Antibody variants against yeast LST7

The target is protein LST7 from Saccharomyces cerevisiae. Its binding site combines a strand, part of a helix and nearby loops, with charged side chains around hydrophobic patches.

Target sequence: MSSTVISLAHFCDKHGPRIISVTQSAEKGTLGEELLVPDYPTESYCESCLLQFPEESTRSMRCFIEDVPFITTQYSSIRYQLLNSIIKRAFSEETMIYDNMPFIFFDDLRGLNLVIGFKLYDENARGNERRYCFILTVDSRSHDDSMKMLSEHWNFIIGGFDKMIAYIKNIHKSEFLGKNKTVENNLETLNNNAFIGSYLRANKSKFGRNLVSLTDDKFLFVRIHKWNSFLLHTVMNENKLP

Starting antibody Fv: VH: QITLKESGPTLVKPTQTLTLTCTFSGFSLLTTGVAVSWIRQPPGKALEWLALIYWEDKTRNNPSLKSRLTVTKDTSKNQVVLTMTNMDPVDTATYYCARLDDYVYFDYWGQGTLVTVSS VL: DIQMTQSPSSLSTSVGDRVTITCRASQGIQSYLAWYQQKPGKAPKLLIYEASSLQSGVASRFSGSGSGTDFTFTISSLQPEDVATYFCQQFYQYPRTFGQGTKLEIK

Computed backbone of the complex, before any changes:
Amino acid sequence: MSSTVISLAHFCDKHGPRIISVTQSAEKGTLGEELLVPDYPTESYCESCLLQFPEESTRSMRCFIEDVPFITTQYSSIRYQLLNSIIKRAFSEETMIYDNMPFIFFDDLRGLNLVIGFKLYDENARGNERRYCFILTVDSRSHDDSMKMLSEHWNFIIGGFDKMIAYIKNIHKSEFLGKNKTVENNLETLNNNAFIGSYLRANKSKFGRNLVSLTDDKFLFVRIHKWNSFLLHTVMNENKLP
Amino acid sequence: QITLKESGPTLVKPTQTLTLTCTFSGFSLLTTGVAVSWIRQPPGKALEWLALIYWEDKTRNNPSLKSRLTVTKDTSKNQVVLTMTNMDPVDTATYYCARLDDYVYFDYWGQGTLVTVSS
Amino acid sequence: DIQMTQSPSSLSTSVGDRVTITCRASQGIQSYLAWYQQKPGKAPKLLIYEASSLQSGVASRFSGSGSGTDFTFTISSLQPEDVATYFCQQFYQYPRTFGQGTKLEIK
């Protein structure tokens, strides 16, 4: 089981910081079955928090890269407390601007974390925006080893997160503009106070939207799983050059 | 190298049960979103998707064929088996097995086997 | 069930000509459409996925476009080895459904 993981998290209007997905690896040559999550109740997950795969009952994704299994789940029983602590710290960071600017933090409790935040428009969300971040976590007791690994892969990791964030933003923008021509016509009026009234009424919908709904891409989390697995595999294979 | 091959009877009488086996190699059903699917093509007509099975034994059947279809797997032999009950002459077709990748597209196909249903 | 309707059902044209085949879905399927080539006596071969993405190893003369309900498959310059039947397939929902096919021949 690797000390390095990639997470996607958001700030939920109802629940605060929540993990949407975590991608983890298992030992080369194994099936990684200890990381698979069996069925679990989803009543505590609102629509905006819930990880959604194309098959409705699916709770885990698994792929293999050079005999290394990579698993993406919403819940990690092994790392539950660690990941919750990490996202609380990440979303409380006052200097995070949600504009793809990376920041890092390290301590003995949370390990080393590289965070890139971004935001998407959602009329159902408070302030009409949803805040997200991708997080690379190195859960290692050696600060020097973690920093060395991060520095050697810095540009690769940032470029990888930026590429996925750009994809998400582009298909979200296409869905938003194609779905609502009236919003295009009213972009100039969004600088006015009418936007605040619309914000207050958005709470009547009662349901936030997940990334699948915001992008209208039911395979979005499959793409995220495969991309994050690729990024992790590359970082774990120190002999590969970016 | 990814391969799939269909095997089974080529002639079936009306009302009999058809059993076809797909033997595959070069990939694993353990990857999420990967399945083995059965697809048929009546002579001169469109392809019709029949059924599939994923690694977690989850199956999907074409509702137009109701409960006539059963798909099972034997992971130790890299085999997927289609059982189709109550065969009728309209079921005469070439039957293919194919790999579904990423929940999405059929990227590798077997050569197909023609099954004729007649008295 | 989503019905996929192809046009034309058959087409006869000359080597070097541009070929255009259309596929229409009975409801919106976004870009969740694939194109297959099936040569006589052979299994289908995937050419294009997600409406416009070219499968690895497929010649660049093949292309696809469209979204929603209307999709187009194009061969920019017909070659003799392109004699085949071409099918579209939606992967927006189950059951997966195919177009009836377009038989392409050379004059």

Antibody residues carry H: for the heavy chain or L: for the light chain, target residues have no prefix, and numbering is sequential along each chain. All structures and binding outcomes here are computed predictions of the interface, untested by experiment. Each mutant is compared with the parent sequence, meaning the best design so far.

1. What does H:R60N do in CDR-H2? The mutant is predicted to bind more weakly. Arginine forms a salt bridge with E55, whereas the shorter, neutral asparagine makes no lasting contact. H:Y54 also loses its hold on E55, and the combined loss may explain the result.

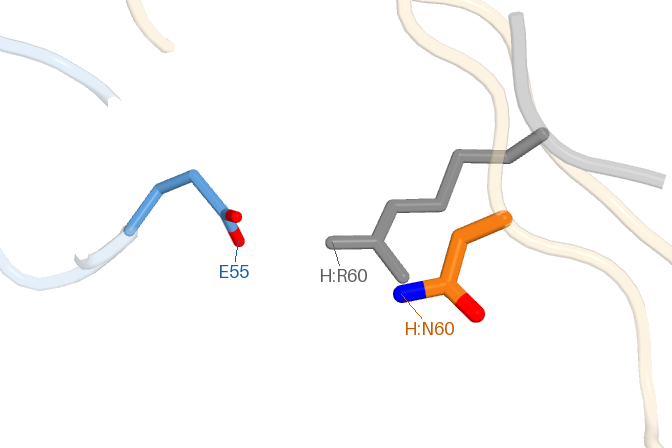
H:R60N near E55, with the old side chain gray, the new one orange and the target blue. The close-ups each come from a single predicted structure, whose polar contacts are dashed; the text follows the consensus of the predictions, so the two can differ.

2. How does H:T32S + H:D102L fare? It is expected to be a much weaker binder. In the parent sequence, H:T32 hydrogen-bonds to the R62 backbone and H:D102 forms a salt bridge with K226. The mutant cannot be placed reliably on the target. Losing the charge pair is a plausible cause, but this mutant cannot separate the two mutations.

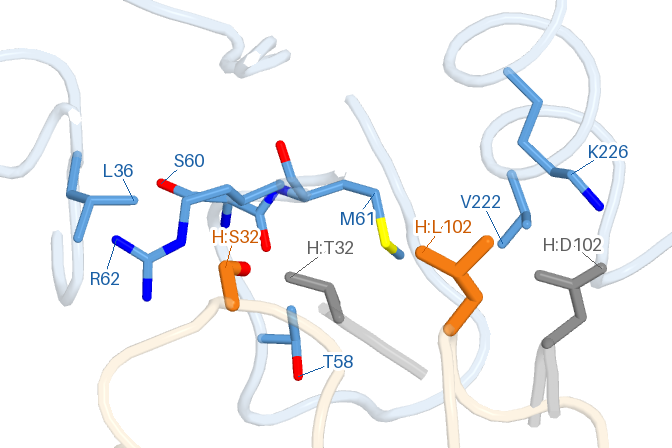
H:T32S + H:D102L, with target residues including M61, R62 and K226.

3. What about H:T32E in CDR-H1? Binding is predicted to be far weaker. Threonine sits against M61 and the R62 backbone, where a longer, charged glutamate may not fit. The modelled binding position is too uncertain to assign new contacts.

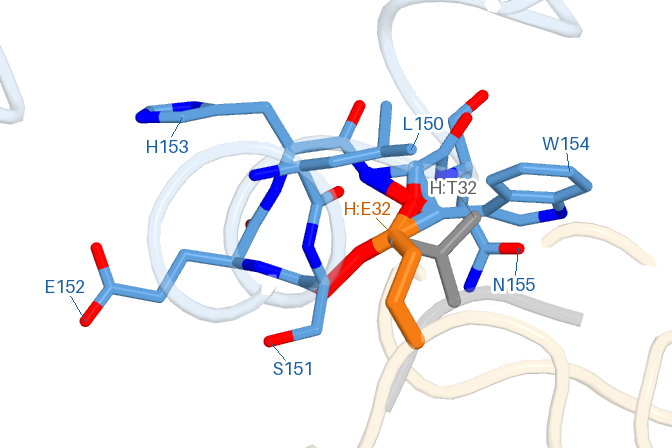
H:T32E, with the old binder overlaid on the new pose near target residues L150 to N155.

4. What follows from H:T32S + L:Q30N? This mutant is predicted to bind more tightly and becomes the parent sequence. Serine keeps threonine's hydrogen bonds and rests against R62 as well as M61. In CDR-L1, asparagine bonds to the backbone of D216, replacing glutamine's hydrogen bond and packing with that residue. Smaller side chains may seat the loops better, though neither mutation can be credited alone.

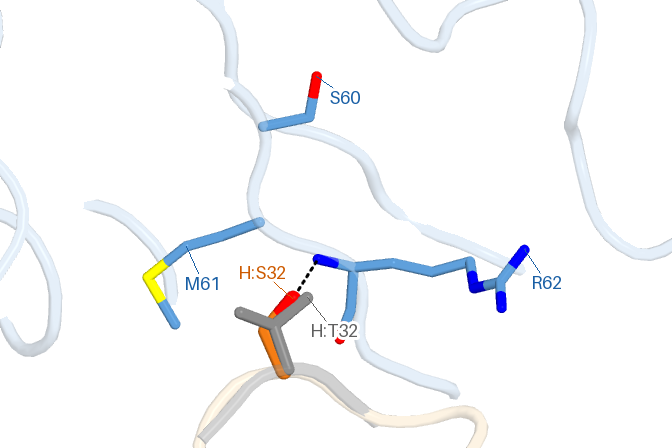
H:T32S beside target residues S60, M61 and R62.

5. How does CDR-H1 respond to H:L30D? The result is expected to be a much weaker binder. Aspartate retains leucine's backbone hydrogen bond to R62 and its contact with F64, so the direct contacts do not explain the drop. A negative charge may be poorly suited to a spot beside hydrophobic F64 and near acidic D67.

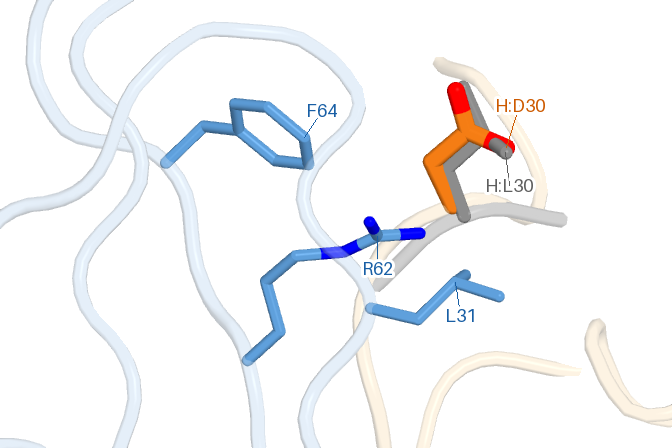
H:L30D among target residues L31, R62 and F64.

6. What does H:R60N do in the current parent sequence? Predicted binding is about the same, and arginine stays. The E55 salt bridge again disappears, with asparagine only grazing that residue. This time H:Y54 holds its contacts and H:K58 gains a salt bridge with D39, which may offset the loss.

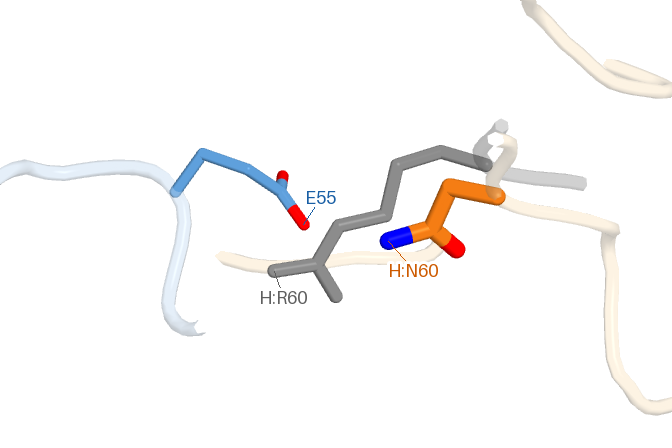
H:R60N next to target residue E55.

7. What is the effect of H:Y103H + L:N30Q? The pair is predicted to bind far more weakly. In CDR-H3, tyrosine lies against P54, E55, M61, F219 and V222, a surface that the smaller histidine may fail to cover. The light-chain mutation restores the starting glutamine at the D216 contact. No dependable arrangement of the complex emerges, and each mutation's share is unknown.

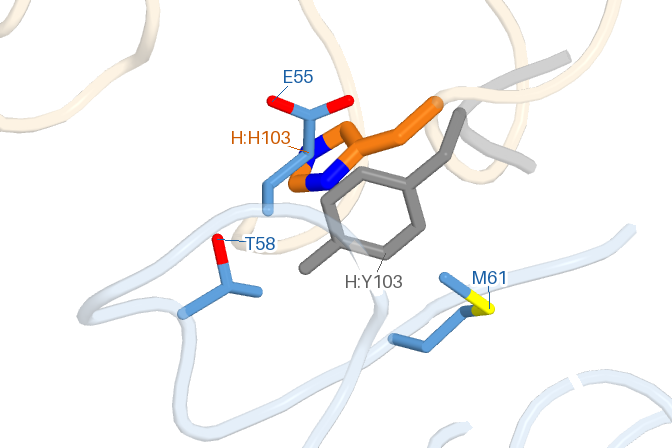
H:Y103H, with the old binder overlaid on the new pose near E55, T58 and M61.

8. What happens with H:L30R? This mutant is expected to be a much stronger binder and is carried forward. Like leucine, arginine contacts F64 and bonds through its backbone to R62, but it also reaches D67 to form a salt bridge. A hydrocarbon stem with a positive tip seems to be one good match for this hydrophobic patch and its acidic edge.

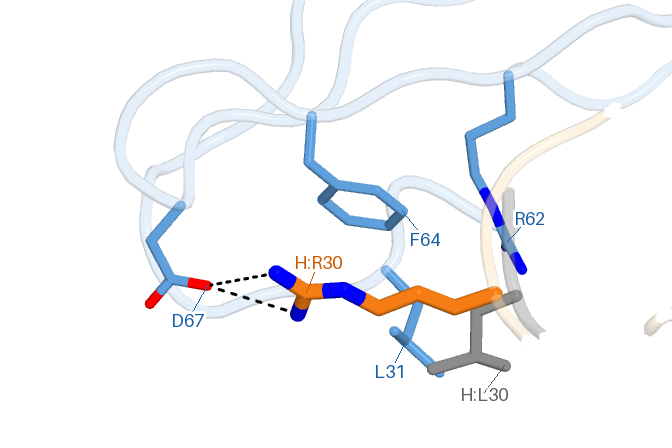
H:L30R with target residues L31, R62, F64 and D67.

9. How does L:N30R compare? Predicted binding is essentially unchanged, so asparagine remains. Its hydrogen bond to D216 gives way to salt bridges with E175 and D216, plus bonds to the T215 and D216 backbones. The cost of ordering a flexible arginine and stripping away its water may cancel the added contacts.

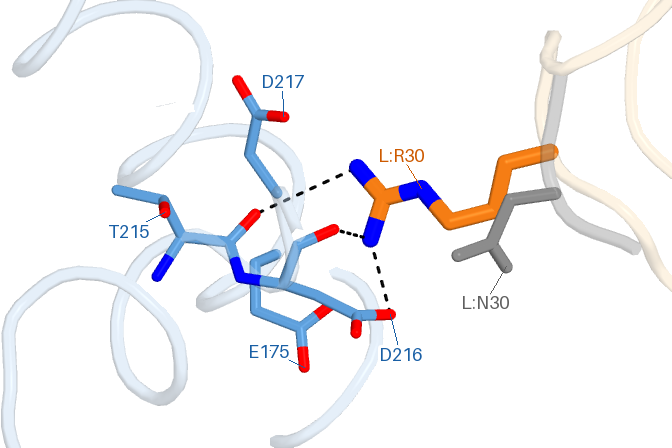
L:N30R with target residues E175, T215, D216 and D217.

10. What comes of L:E50I in CDR-L2? The mutant is predicted to bind much more weakly. Glutamate pairs with R223, while isoleucine hardly reaches it and cannot balance its charge. That loss probably matters, although the salt bridge between H:R30 and D67 also disappears.

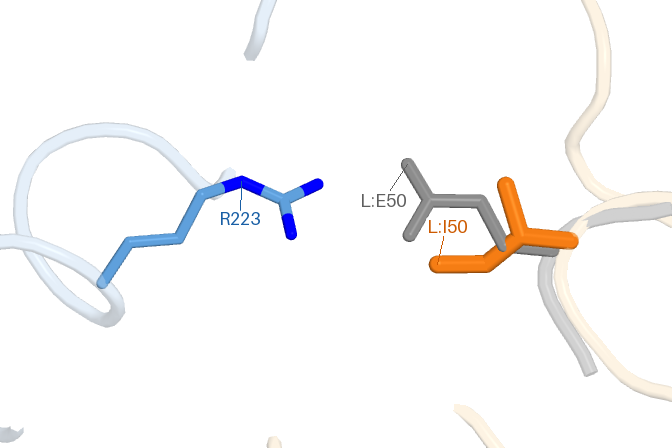
L:E50I beside target residue R223.

11. What does H:V104S do in CDR-H3? It is predicted to bind more tightly and becomes the parent sequence. Valine presses against F219, whereas serine only brushes it, and H:Y103 loses its F219 contact too. These changes do not account for the gain, though a smaller, polar residue might ease crowding in the loop.

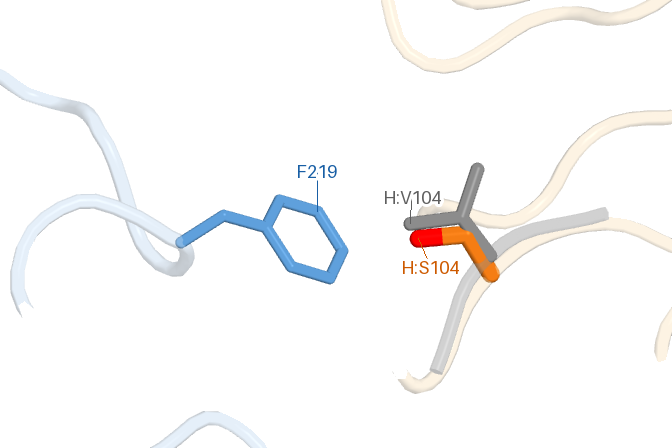
H:V104S beside target residue F219.

12. Where does H:R30V rank? It is expected to bind about as well as the parent sequence, which keeps arginine. Valine gives up the D67 salt bridge, preserves the R62 and F64 contacts, and adds packing against target L31. Hydrophobic contact can apparently stand in for the charge pair.

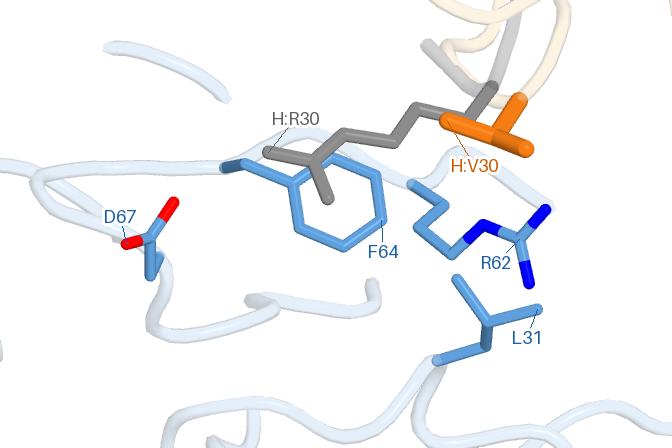
H:R30V among target residues L31, R62, F64 and D67.

13. How does H:D102Y fare? It is expected to be a far weaker binder. Tyrosine spreads across M61, V222 and K226 but cannot make aspartate's salt bridge with K226. Together with mutant 2, this suggests that the position needs negative charge more than extra surface.

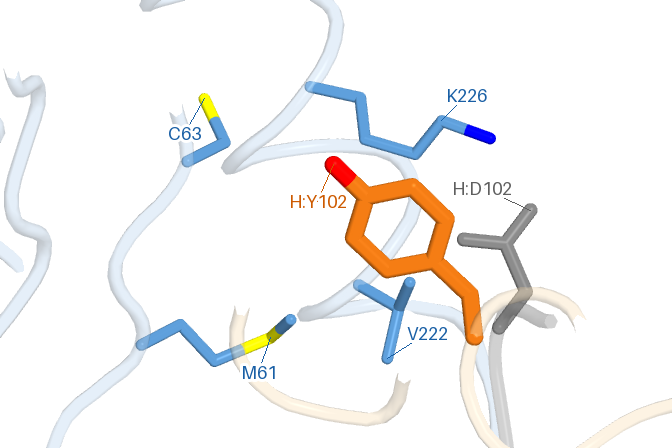
H:D102Y with target residues M61, C63, V222 and K226.

14. What results from H:R30L + L:Y92D? The combination is predicted to bind much more weakly. Leucine keeps the R62 and F64 contacts but loses D67. In CDR-L3, aspartate trades tyrosine's packing against K218 for a salt bridge, retaining the backbone hydrogen bond. Mutant 8 suggests that leucine contributes to the drop, but the effect of L:Y92D alone is unknown.

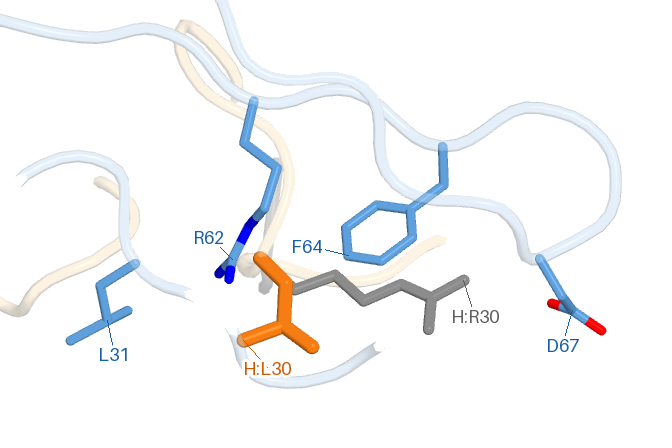
H:R30L with target residues L31, R62, F64 and D67.

The best design overall is mutant 11, which carries H:L30R + H:T32S + H:V104S + L:Q30N. Its interface is modelled with confidence, and it is expected to be a much stronger binder than the starting antibody.

Final sequence: VH: QITLKESGPTLVKPTQTLTLTCTFSGFSLRTSGVAVSWIRQPPGKALEWLALIYWEDKTRNNPSLKSRLTVTKDTSKNQVVLTMTNMDPVDTATYYCARLDDYSYFDYWGQGTLVTVSS VL: DIQMTQSPSSLSTSVGDRVTITCRASQGINSYLAWYQQKPGKAPKLLIYEASSLQSGVASRFSGSGSGTDFTFTISSLQPEDVATYFCQQFYQYPRTFGQGTKLEIK

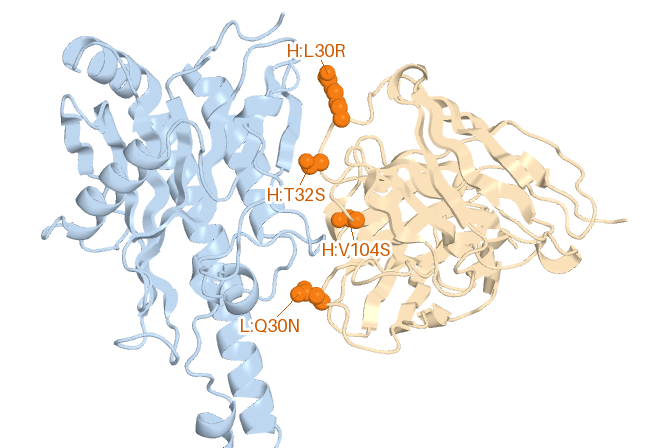
The whole final complex, with LST7 pale blue, the antibody pale orange and the side chains that differ from the start as orange spheres.

Along the target strand, the predictions favor a small hydroxyl side chain at H:32, beside the R62 backbone, and arginine or valine at H:30, against F64. At the helix, they favor acidic H:D102 and L:E50 opposite K226 and R223. Aromatic residues supply much of the packing in the best design: H:Y103 spans P54, M61 and V222, while L:Y32, L:F91 and L:Y92 cover K218 and F219. H:Y54, H:K58 and H:R60 surround E55, although the need for H:R60 depends on the rest of the sequence. Serine is preferred to valine at H:104, and asparagine at L:30 suffices for D216.

The predictions argue against acidic residues at H:30 or H:32, leucine at H:30, and hydrophobic replacements for H:D102 or L:E50. Replacing H:Y103 or L:Y92 also looks risky, though that evidence comes only from paired mutations. Extra contacts alone are no assurance of tighter predicted binding.